A lone tryptophan, set in a loop near the N terminus, distinguished the binding site on the target, a bacterial Fido domain-containing protein. The site also took in nonpolar helical surfaces, short strands and several charged residues.

Target sequence: MNCSKKIYIWQANDWPHWRYDLSALVGPLAEVSRAQGVLLGRLADVGLGLRDQASLAALTEDVVKTSEIEGEVLNVESVRSSIARRLGVDIGAVVPVDRHVEGVVEMVLDATSHVSASLTAKRLFAWHAALFPTGYSGMSKVAVGQWRDDADGSMQVVSGPLGRRKVHYEAPPATALPTEMARFLAWANAETGEPALIKAGLAHLWFVTLHPFEDGNGRIARAVGDLFLARADGSPQRFFSLSALDLR

Starting 65-residue minibinder: RDIYESEKDYGEALIALANEYFQSNDDEEKKEILKLIEKILKKDLGFKNIAKVAVFVKLFSQIFR

Predicted complex (target, then binder):
């Protein structure tokens, strides 16, 4: 309707204050609590060996899905082998694993295993470096382990055919990233009063809004989300994902 | 829209849809954008985590009024 002047999310007057009505979320949050209770009851009925296999399956699926969403297909058996080795789970056969698989597995396991450790710029840089061990994304060189510098222009999301491309979003300029990322991380590491699941959603959304890397922002945002979801679940059995044992 | 069909980067699809929702003044357009966001979140969390997806879709609709 109104098309006078469009601004991006981070240009809003109240940026970065995320406002929501908690009373409208109580019903959906209660449903999550009920579903989790059913799953935990089912997990209590299974033996320790089956729990280890469910955790391995859930983590394997998470790693594969993280890469598929970003258009990178990984060998499932290589992912499973890498995770099993790192967790000490006995599966017998070991498949050779390339460094792309090792990097994605390392990031996902760090996010879901070191849940209480602070989310720092160094941690995000390490995740980014793990995703691009050669310094390339395909044929394109990537400035690895650092915020983007926008040397080739602003970070934009575009679509459409050549000659008719439409800009859907432009991220904050690289010059603003040190300040913007510091603010995000300070919030992420503070006790800020949101229900934990809500904070996980906000952390994910805030990260993708800033889009701080040249590439890999989606996979890293998912890892950030996984970290906060693990905090929200409050259980070491986080590795028994709902998708691996969901009977819905 | 063509945003959902662009598979270059998960974060790109999500933020583009969220920004389109933020900029929209058309209730029917907003409903369609939320459906696309829901599809993305279901791929991320899996269809069997529908309760969590519902929380996030509701949250995003409130934030981007």
């Amino acid at each position: 309707m109104n098309c006078s002047k469009k601004i991006y999310i981070w240009q809003a007057n109240d940026w970065p204050h995320w406002r929501y009505d908690l009373s409208a979320l109580v019903g959906p949050l209660a449903e999550v609590s009920r579903a989790q209770g059913v799953l935990l009851g089912r997990l209590a009925d299974v033996g320790l060996g089956l729990r280890d296999q469910a955790s391995l399956a859930a983590l394997t699926e998470d790693v594969v899905k993280t890469s598929e969403i970003e258009g990178e297909v990984l060998n499932v058996e290589s992912v499973r082998s890498s995770i099993a080795r790192r967790l000490g789970v006995d599966i017998g056969a070991v498949v050779p694993v390339d460094r792309h698989v090792e990097g994605v597995v390392e990031m996902v396991l760090d996010a879901t295993s070191h849940v209480s450790a602070s989310l720092t710029a160094k941690r995000l840089f390490a995740w980014h470096a793990a995703l691009f061990p050669t310094g390339y994304s395909g044929m394109s060189k990537v400035a690895v382990g650092q915020w983007r510098d926008d040397a080739d222009g602003s970070m934009q999301v575009v679509s459409g055919p050549l000659g008719r491309r439409k800009v859907h979003y432009e991220a904050p300029p690289a010059t603003a990233l040190p300040t913007e990322m510091a603010r995000f991380l300070a919030w992420a590491n503070a006790e800020t009063g949101e229900p934990a699941l809500i904070k996980a959603g906000l952390a994910h959304l805030w990260f993708v809004t800033l889009h701080p890397f040249e590439d890999g922002n989606g996979r890293i945002a998912r890892a950030v989300g996984d970290l906060f979801l693990a905090r929200a679940d409050g259980s070491p059995q986080r590795f028994f994902s709902l998708s691996a044992l969901d009977l819905r | 829209r063509d945003i959902y069909e662009s598979e270059k980067d998960y974060g790109e699809a999500l933020i583009a849809l969220a920004n389109e929702y933020f900029q929209s003044n058309d209730d029917e357009e907003k409903k369609e954008i939320l459906k696309l966001i829901e599809k993305i979140l279901k791929k991320d969390l899996g269809f069997k985590n529908i309760a969590k997806v519902a929380v996030f879709v509701k949250l995003f609709s409130q934030i981007f009024r």

All structures were predicted, and every binding outcome was computed from their interfaces rather than measured.

## Variant 1: Y10P and V55A

With Y10P and V55A, the starting design was predicted to remain by far the better binder. Binder Tyr10, in helix 1, had touched target Ile69, while Val55, in helix 3, had rested against target Pro28, Leu29 and Leu197. The variant could not be placed reliably; proline may have disturbed the helix, or alanine underfilled the nonpolar patch.

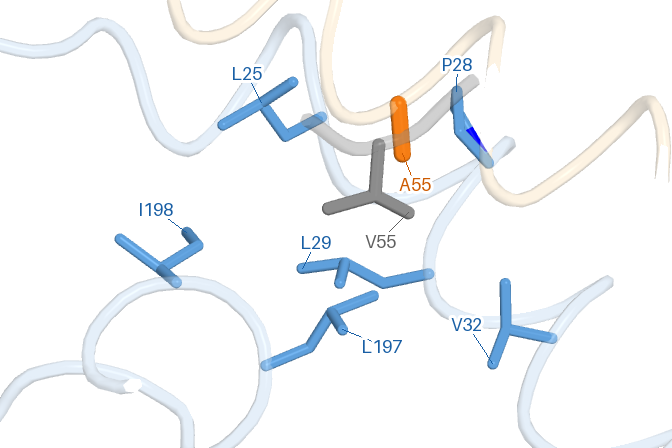
V55A near target Pro28, Leu29 and Leu197, with the old side chain gray, the new one orange and target residues blue. The close-ups each come from a single predicted structure, whose polar contacts are dashed; the text goes by what most predictions agree on, which may be fewer bonds.

## Variant 2: Y10G and N49I

As a result of Y10G and N49I, predicted affinity fell. Glycine exchanged the tyrosine's packing against target Ile69 for a backbone hydrogen bond to Glu70. Binder loop residue 49, formerly grazing target Leu242, now met Ala35, Gln36 and Leu39. The lost ring or glycine's flexibility may have outweighed these additions.

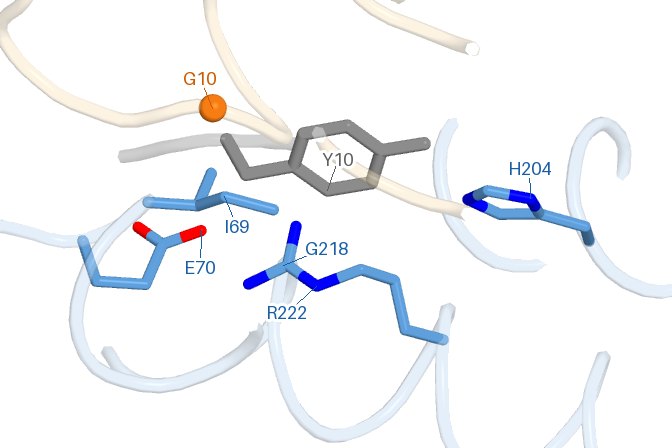
Y10G beside target Ile69 and Glu70.

## Variant 3: D9K and I15F

Modelled engagement of the target by the D9K and I15F variant waned sharply, and no dependable complex emerged. Binder loop residue Asp9 had lain near target Glu70, so lysine might have relieved repulsion. However, Ile15 in helix 1 had fitted against target Tyr169, Val208 and Thr209, where phenylalanine was perhaps too bulky.

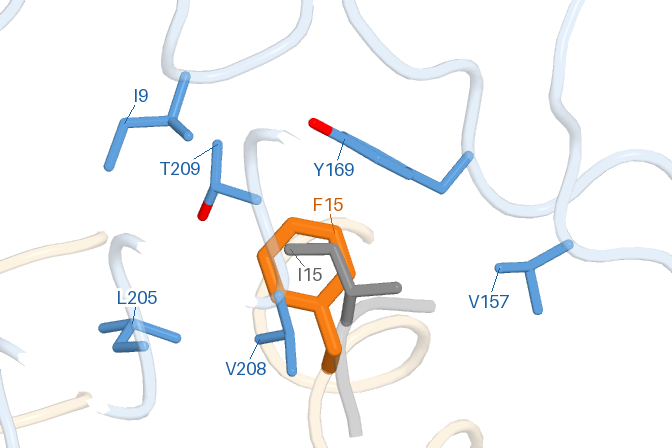
I15F among target Tyr169, Val208 and Thr209.

## Variant 4: I15F and A51M

Predicted binding with I15F and A51M worsened greatly, again leaving the binder's position uncertain. Ala51 in helix 3 had sat against target Glu31 and Val32. The recurrence cast suspicion on binder Phe15, although methionine could also have crowded the interface.

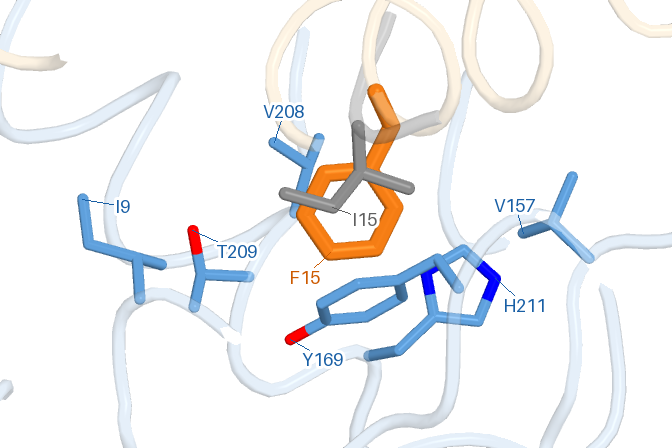
I15F near target Val157, Tyr169 and Val208.

## Variant 5: K8Y and L59F

If K8Y and L59F were adopted, the running best was expected to be much the stronger binder. Binder loop residue 8, previously skimming target Glu70, gained packing against Val157 and Val158 and hydrogen bonds to the Val158 and Ser159 backbone. In helix 3, Phe59 retained target Tyr20, Ile198 and Leu202 but lost Gly201, suggesting that the ring could not settle where leucine had.

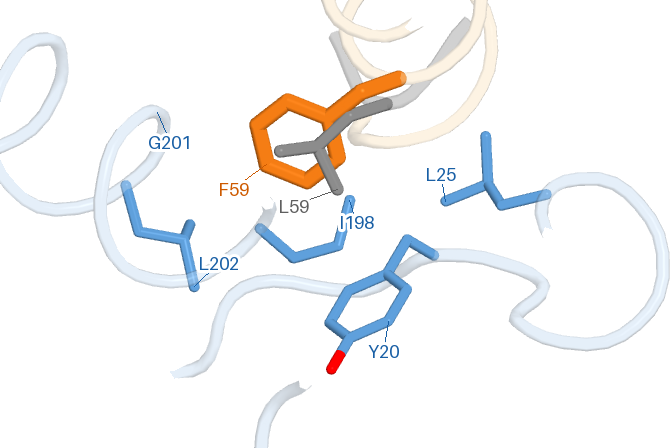
L59F with target Tyr20, Ile198, Gly201 and Leu202.

## Variant 6: F56L and F60W

F56L and F60W, both in helix 3, cost predicted affinity. Binder Leu56 kept target Leu197 but no longer reached Gly201, which also parted from binder Leu59. Tryptophan at 60 merely preserved the contact with target Leu205. Uncovering the glycine was a plausible cause.

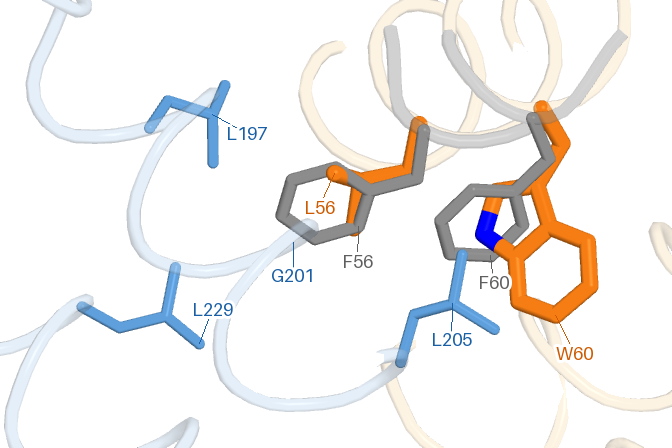
F56L and F60W facing target Leu197, Gly201 and Leu205.

## Variant 7: D2S and A18K

Computed engagement by the D2S and A18K variant dropped steeply. Binder loop residue 2 made only glancing contacts before and after. In helix 1, Lys18 pressed against target Ile9 and Leu205, which alanine had only brushed, and hydrogen-bonded to Thr209. The binder shifted and its Ile15 lost target Val208, possibly to accommodate a long, charged side chain in nonpolar surroundings.

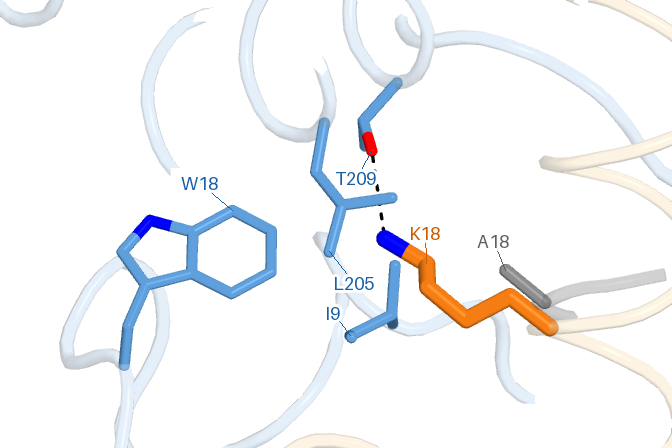
A18K beside target Ile9, Leu205 and Thr209.

## Variant 8: Y10H and K48V

Binding with Y10H and K48V worsened in the prediction. Histidine preserved the contact with target Ile69, while binder loop residue 48 moved from target Ser243 and Asp246 to Phe240. These contacts did not clearly explain the decline.

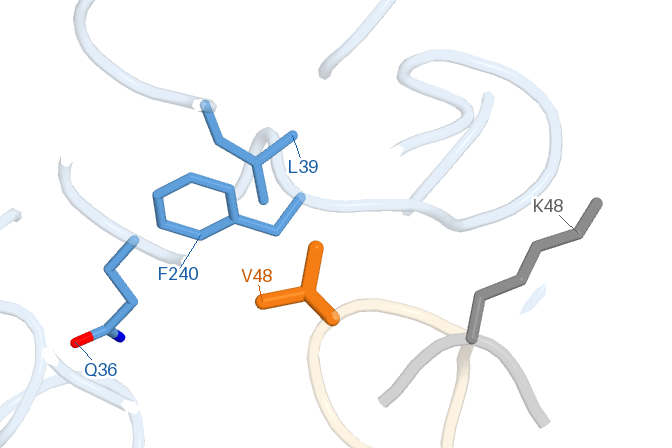
K48V near target Gln36, Leu39 and Phe240, with the old binder superimposed on the new pose.

## Variant 9: D2E and K58Y

Were D2E and K58Y introduced, the running best would remain the better predicted binder. Binder residue 2 lost its faint touch on target Ser159, while tyrosine in helix 3 kept target Leu25 and added Pro28. Neither change offered an evident reason.

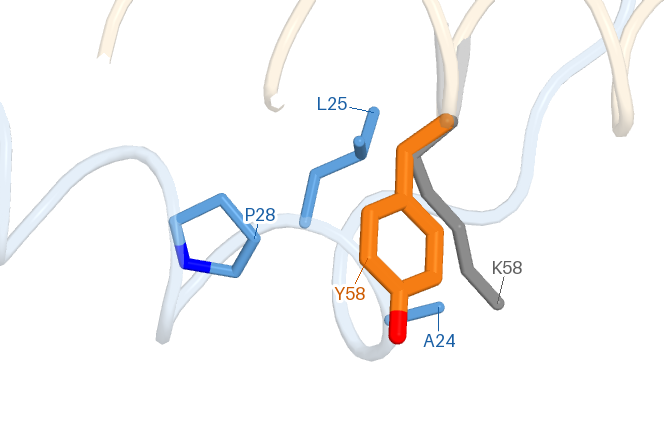
K58Y alongside target Ala24, Leu25 and Pro28.

## Variant 10: N19Q and K52E

As a result of N19Q and K52E, predicted affinity was gained. In helix 1, Asn19 had hydrogen-bonded to the target backbone at Ile9 and His168; the longer glutamine bonded at Ile7 and Ile9, while binder Gln23 lost its bond to Ile7. In helix 3, the charge reversal replaced a salt bridge to target Asp233 with one to Arg238, preserving packing against Val32 and Leu197. Either new pairing could have helped, and both mutations were carried forward.

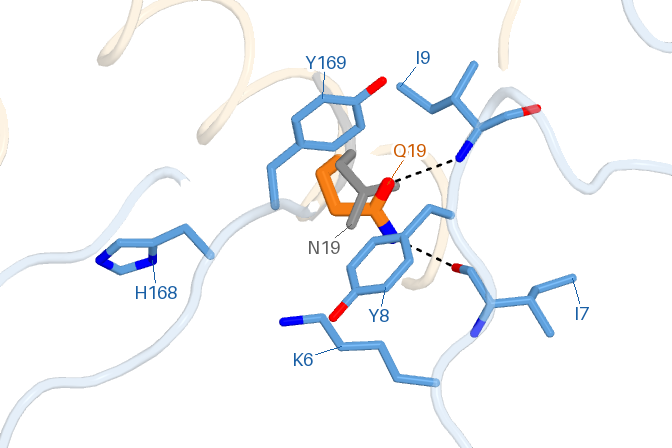
N19Q with target Ile7, Ile9 and His168.

## Variant 11: Q62L and I63E

Predicted engagement by the Q62L and I63E variant weakened severely, with no trustworthy placement. Late in helix 3, Gln62 had hydrogen-bonded to the backbone of target Asp21, and binder Ile63 had touched target Trp18 and Leu202. Leucine's side chain could not supply that bond, and glutamate probably suited the nonpolar neighbours poorly.

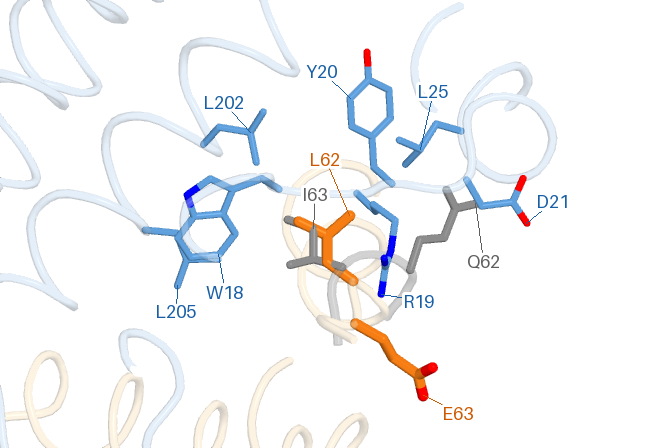
Q62L and I63E near target Trp18, Asp21 and Leu202.

## Variant 12: Q19V and L45Q

Modelled binding with Q19V and L45Q deteriorated greatly, and the complex was left unresolved. Binder loop residue Leu45 had scarcely met target Asp62 and Arg222. Removing the amide that bonded to target Ile7 and Ile9 therefore seemed the likelier cause.

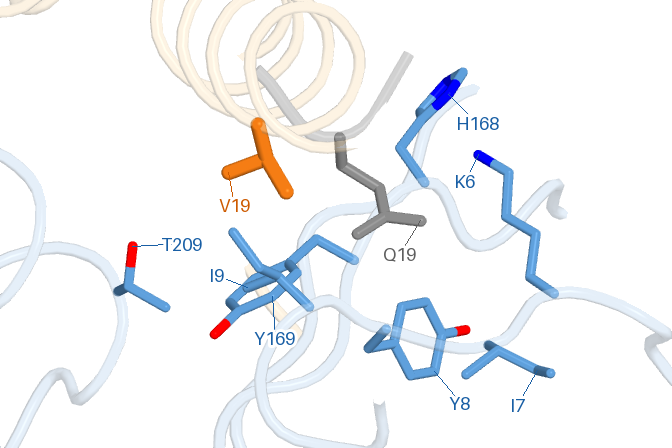
Q19V beside target Ile7, Tyr8 and Ile9.

## Variant 13: V55F and I63V

With V55F and I63V in place, the running best was predicted to be outperformed. Phenylalanine retained target Pro28, Leu29 and Leu197 and extended to Leu25 and Ile198, whereas valine at 63 kept target Trp18 but released Leu202. Fuller coverage of the nonpolar patch plausibly drove the gain, although neither mutation was tested alone. Both were carried forward.

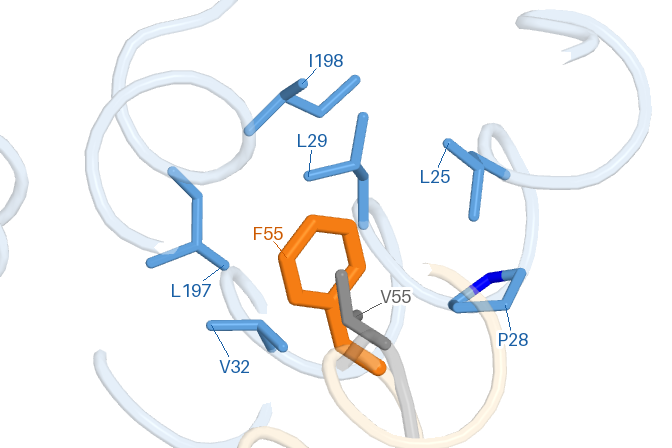
V55F among target Leu25, Pro28, Leu29, Leu197 and Ile198.

## Variant 14: E5S and L14Y

Following E5S and L14Y, predicted affinity was essentially neither gained nor lost. Binder loop residue 5 had no lasting target contact in either form, and tyrosine in helix 1 covered target His204 and Leu205 as leucine had. The running best was retained.

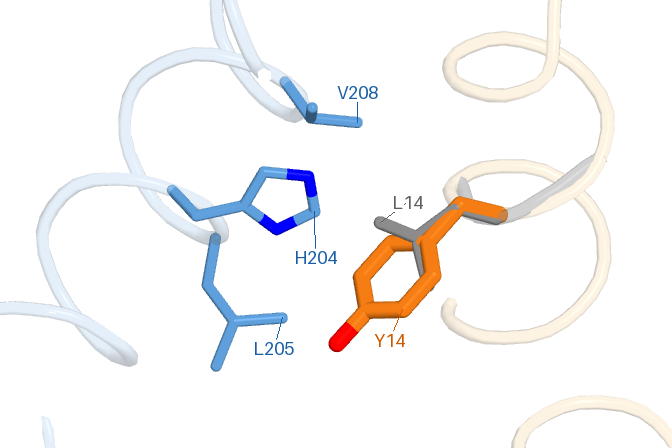
L14Y against target His204 and Leu205.

## Variant 15: I15F and F55S

Engagement by the I15F and F55S variant was predicted to wane drastically, and no credible arrangement was found. Phenylalanine may again have crowded target Tyr169, Val208 and Thr209, while small, polar serine removed the ring that had spanned the patch around target Leu29.

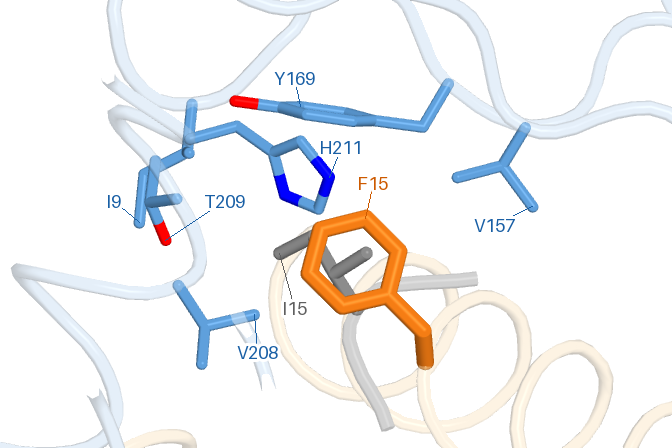
I15F facing target Tyr169, Val208 and Thr209.

## Variant 16: L59I and V63I

Computed binding with L59I and V63I worsened greatly. Restoring binder Ile63 recovered target Leu202, but binder Ile59 lost Gly201 and Leu202, keeping only Ile198. Branching nearer the backbone apparently made isoleucine a poor substitute for leucine here.

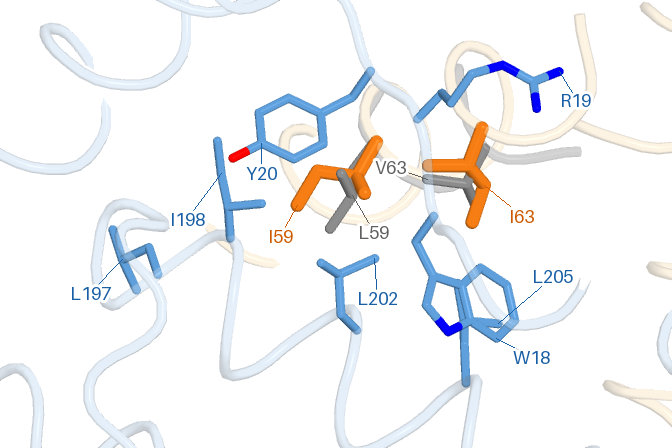
L59I and V63I near target Trp18, Ile198 and Leu202.

## Variant 17: Y10R and I15A

If Y10R and I15A went ahead, the running best was expected to be roughly matched. Residue 10 left target Ile69, His204 and Arg222 for packing and a backbone hydrogen bond with Glu70. Alanine kept target Tyr169 and Val208 but lost Thr209. A smaller residue at 15 thus seemed tolerable, at least alongside the arginine. Neither mutation was kept.

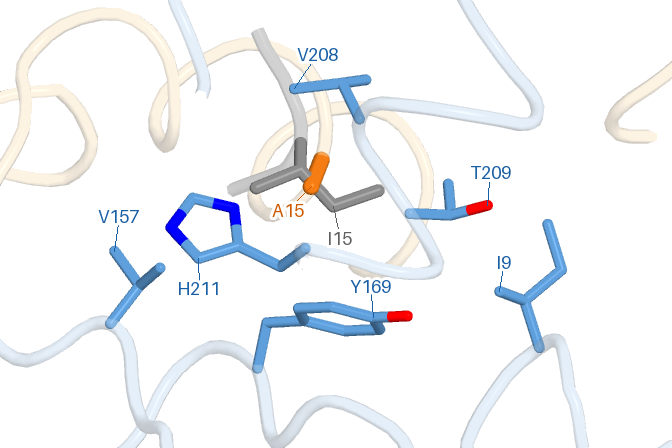
I15A with target Tyr169, Val208 and Thr209.

## What the predictions favored

The best design overall was variant 13, which carried N19Q, K52E, V55F and I63V. Its interface was modelled with confidence, and it was predicted to bind better than the starting design.

Final sequence: RDIYESEKDYGEALIALAQEYFQSNDDEEKKEILKLIEKILKKDLGFKNIAEVAFFVKLFSQVFR

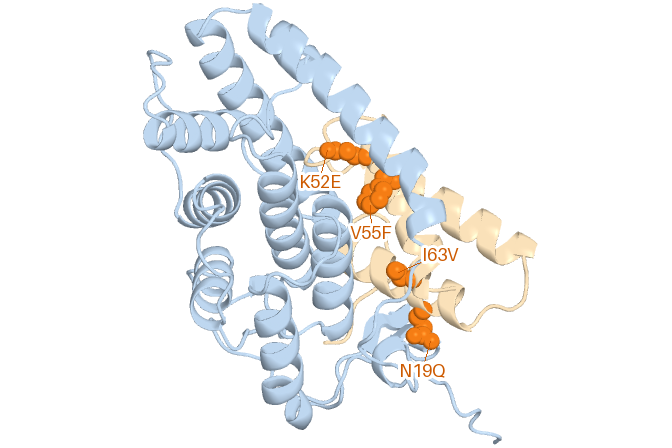
The final complex, with the target pale blue, the binder pale orange and side chains differing from the start as orange spheres.

Because mutations came in pairs, preferences at single positions remained inferences. On binder helix 3, the predictions favored a closely fitted nonpolar face: a large aromatic at 55 across target Leu25, Leu29 and Leu197, phenylalanine at 56 and leucine at 59 over target Gly201, and a compact nonpolar residue at 63 against target Trp18. Polar anchors flanked this face, with glutamate at 52 pairing with target Arg238 and glutamine at 62 bonding to the backbone of target Asp21. On helix 1, they favored glutamine at 19 for the target backbone at Ile7 and Ile9, and a modest aliphatic residue at 15.

The changes to avoid were those that accompanied predicted losses: phenylalanine at 15, lysine at 18, proline, glycine or histidine at 10, alanine or serine at 55, a reshaped side chain at 59, negative charge at 63, and removal of the amides at 19 and 62.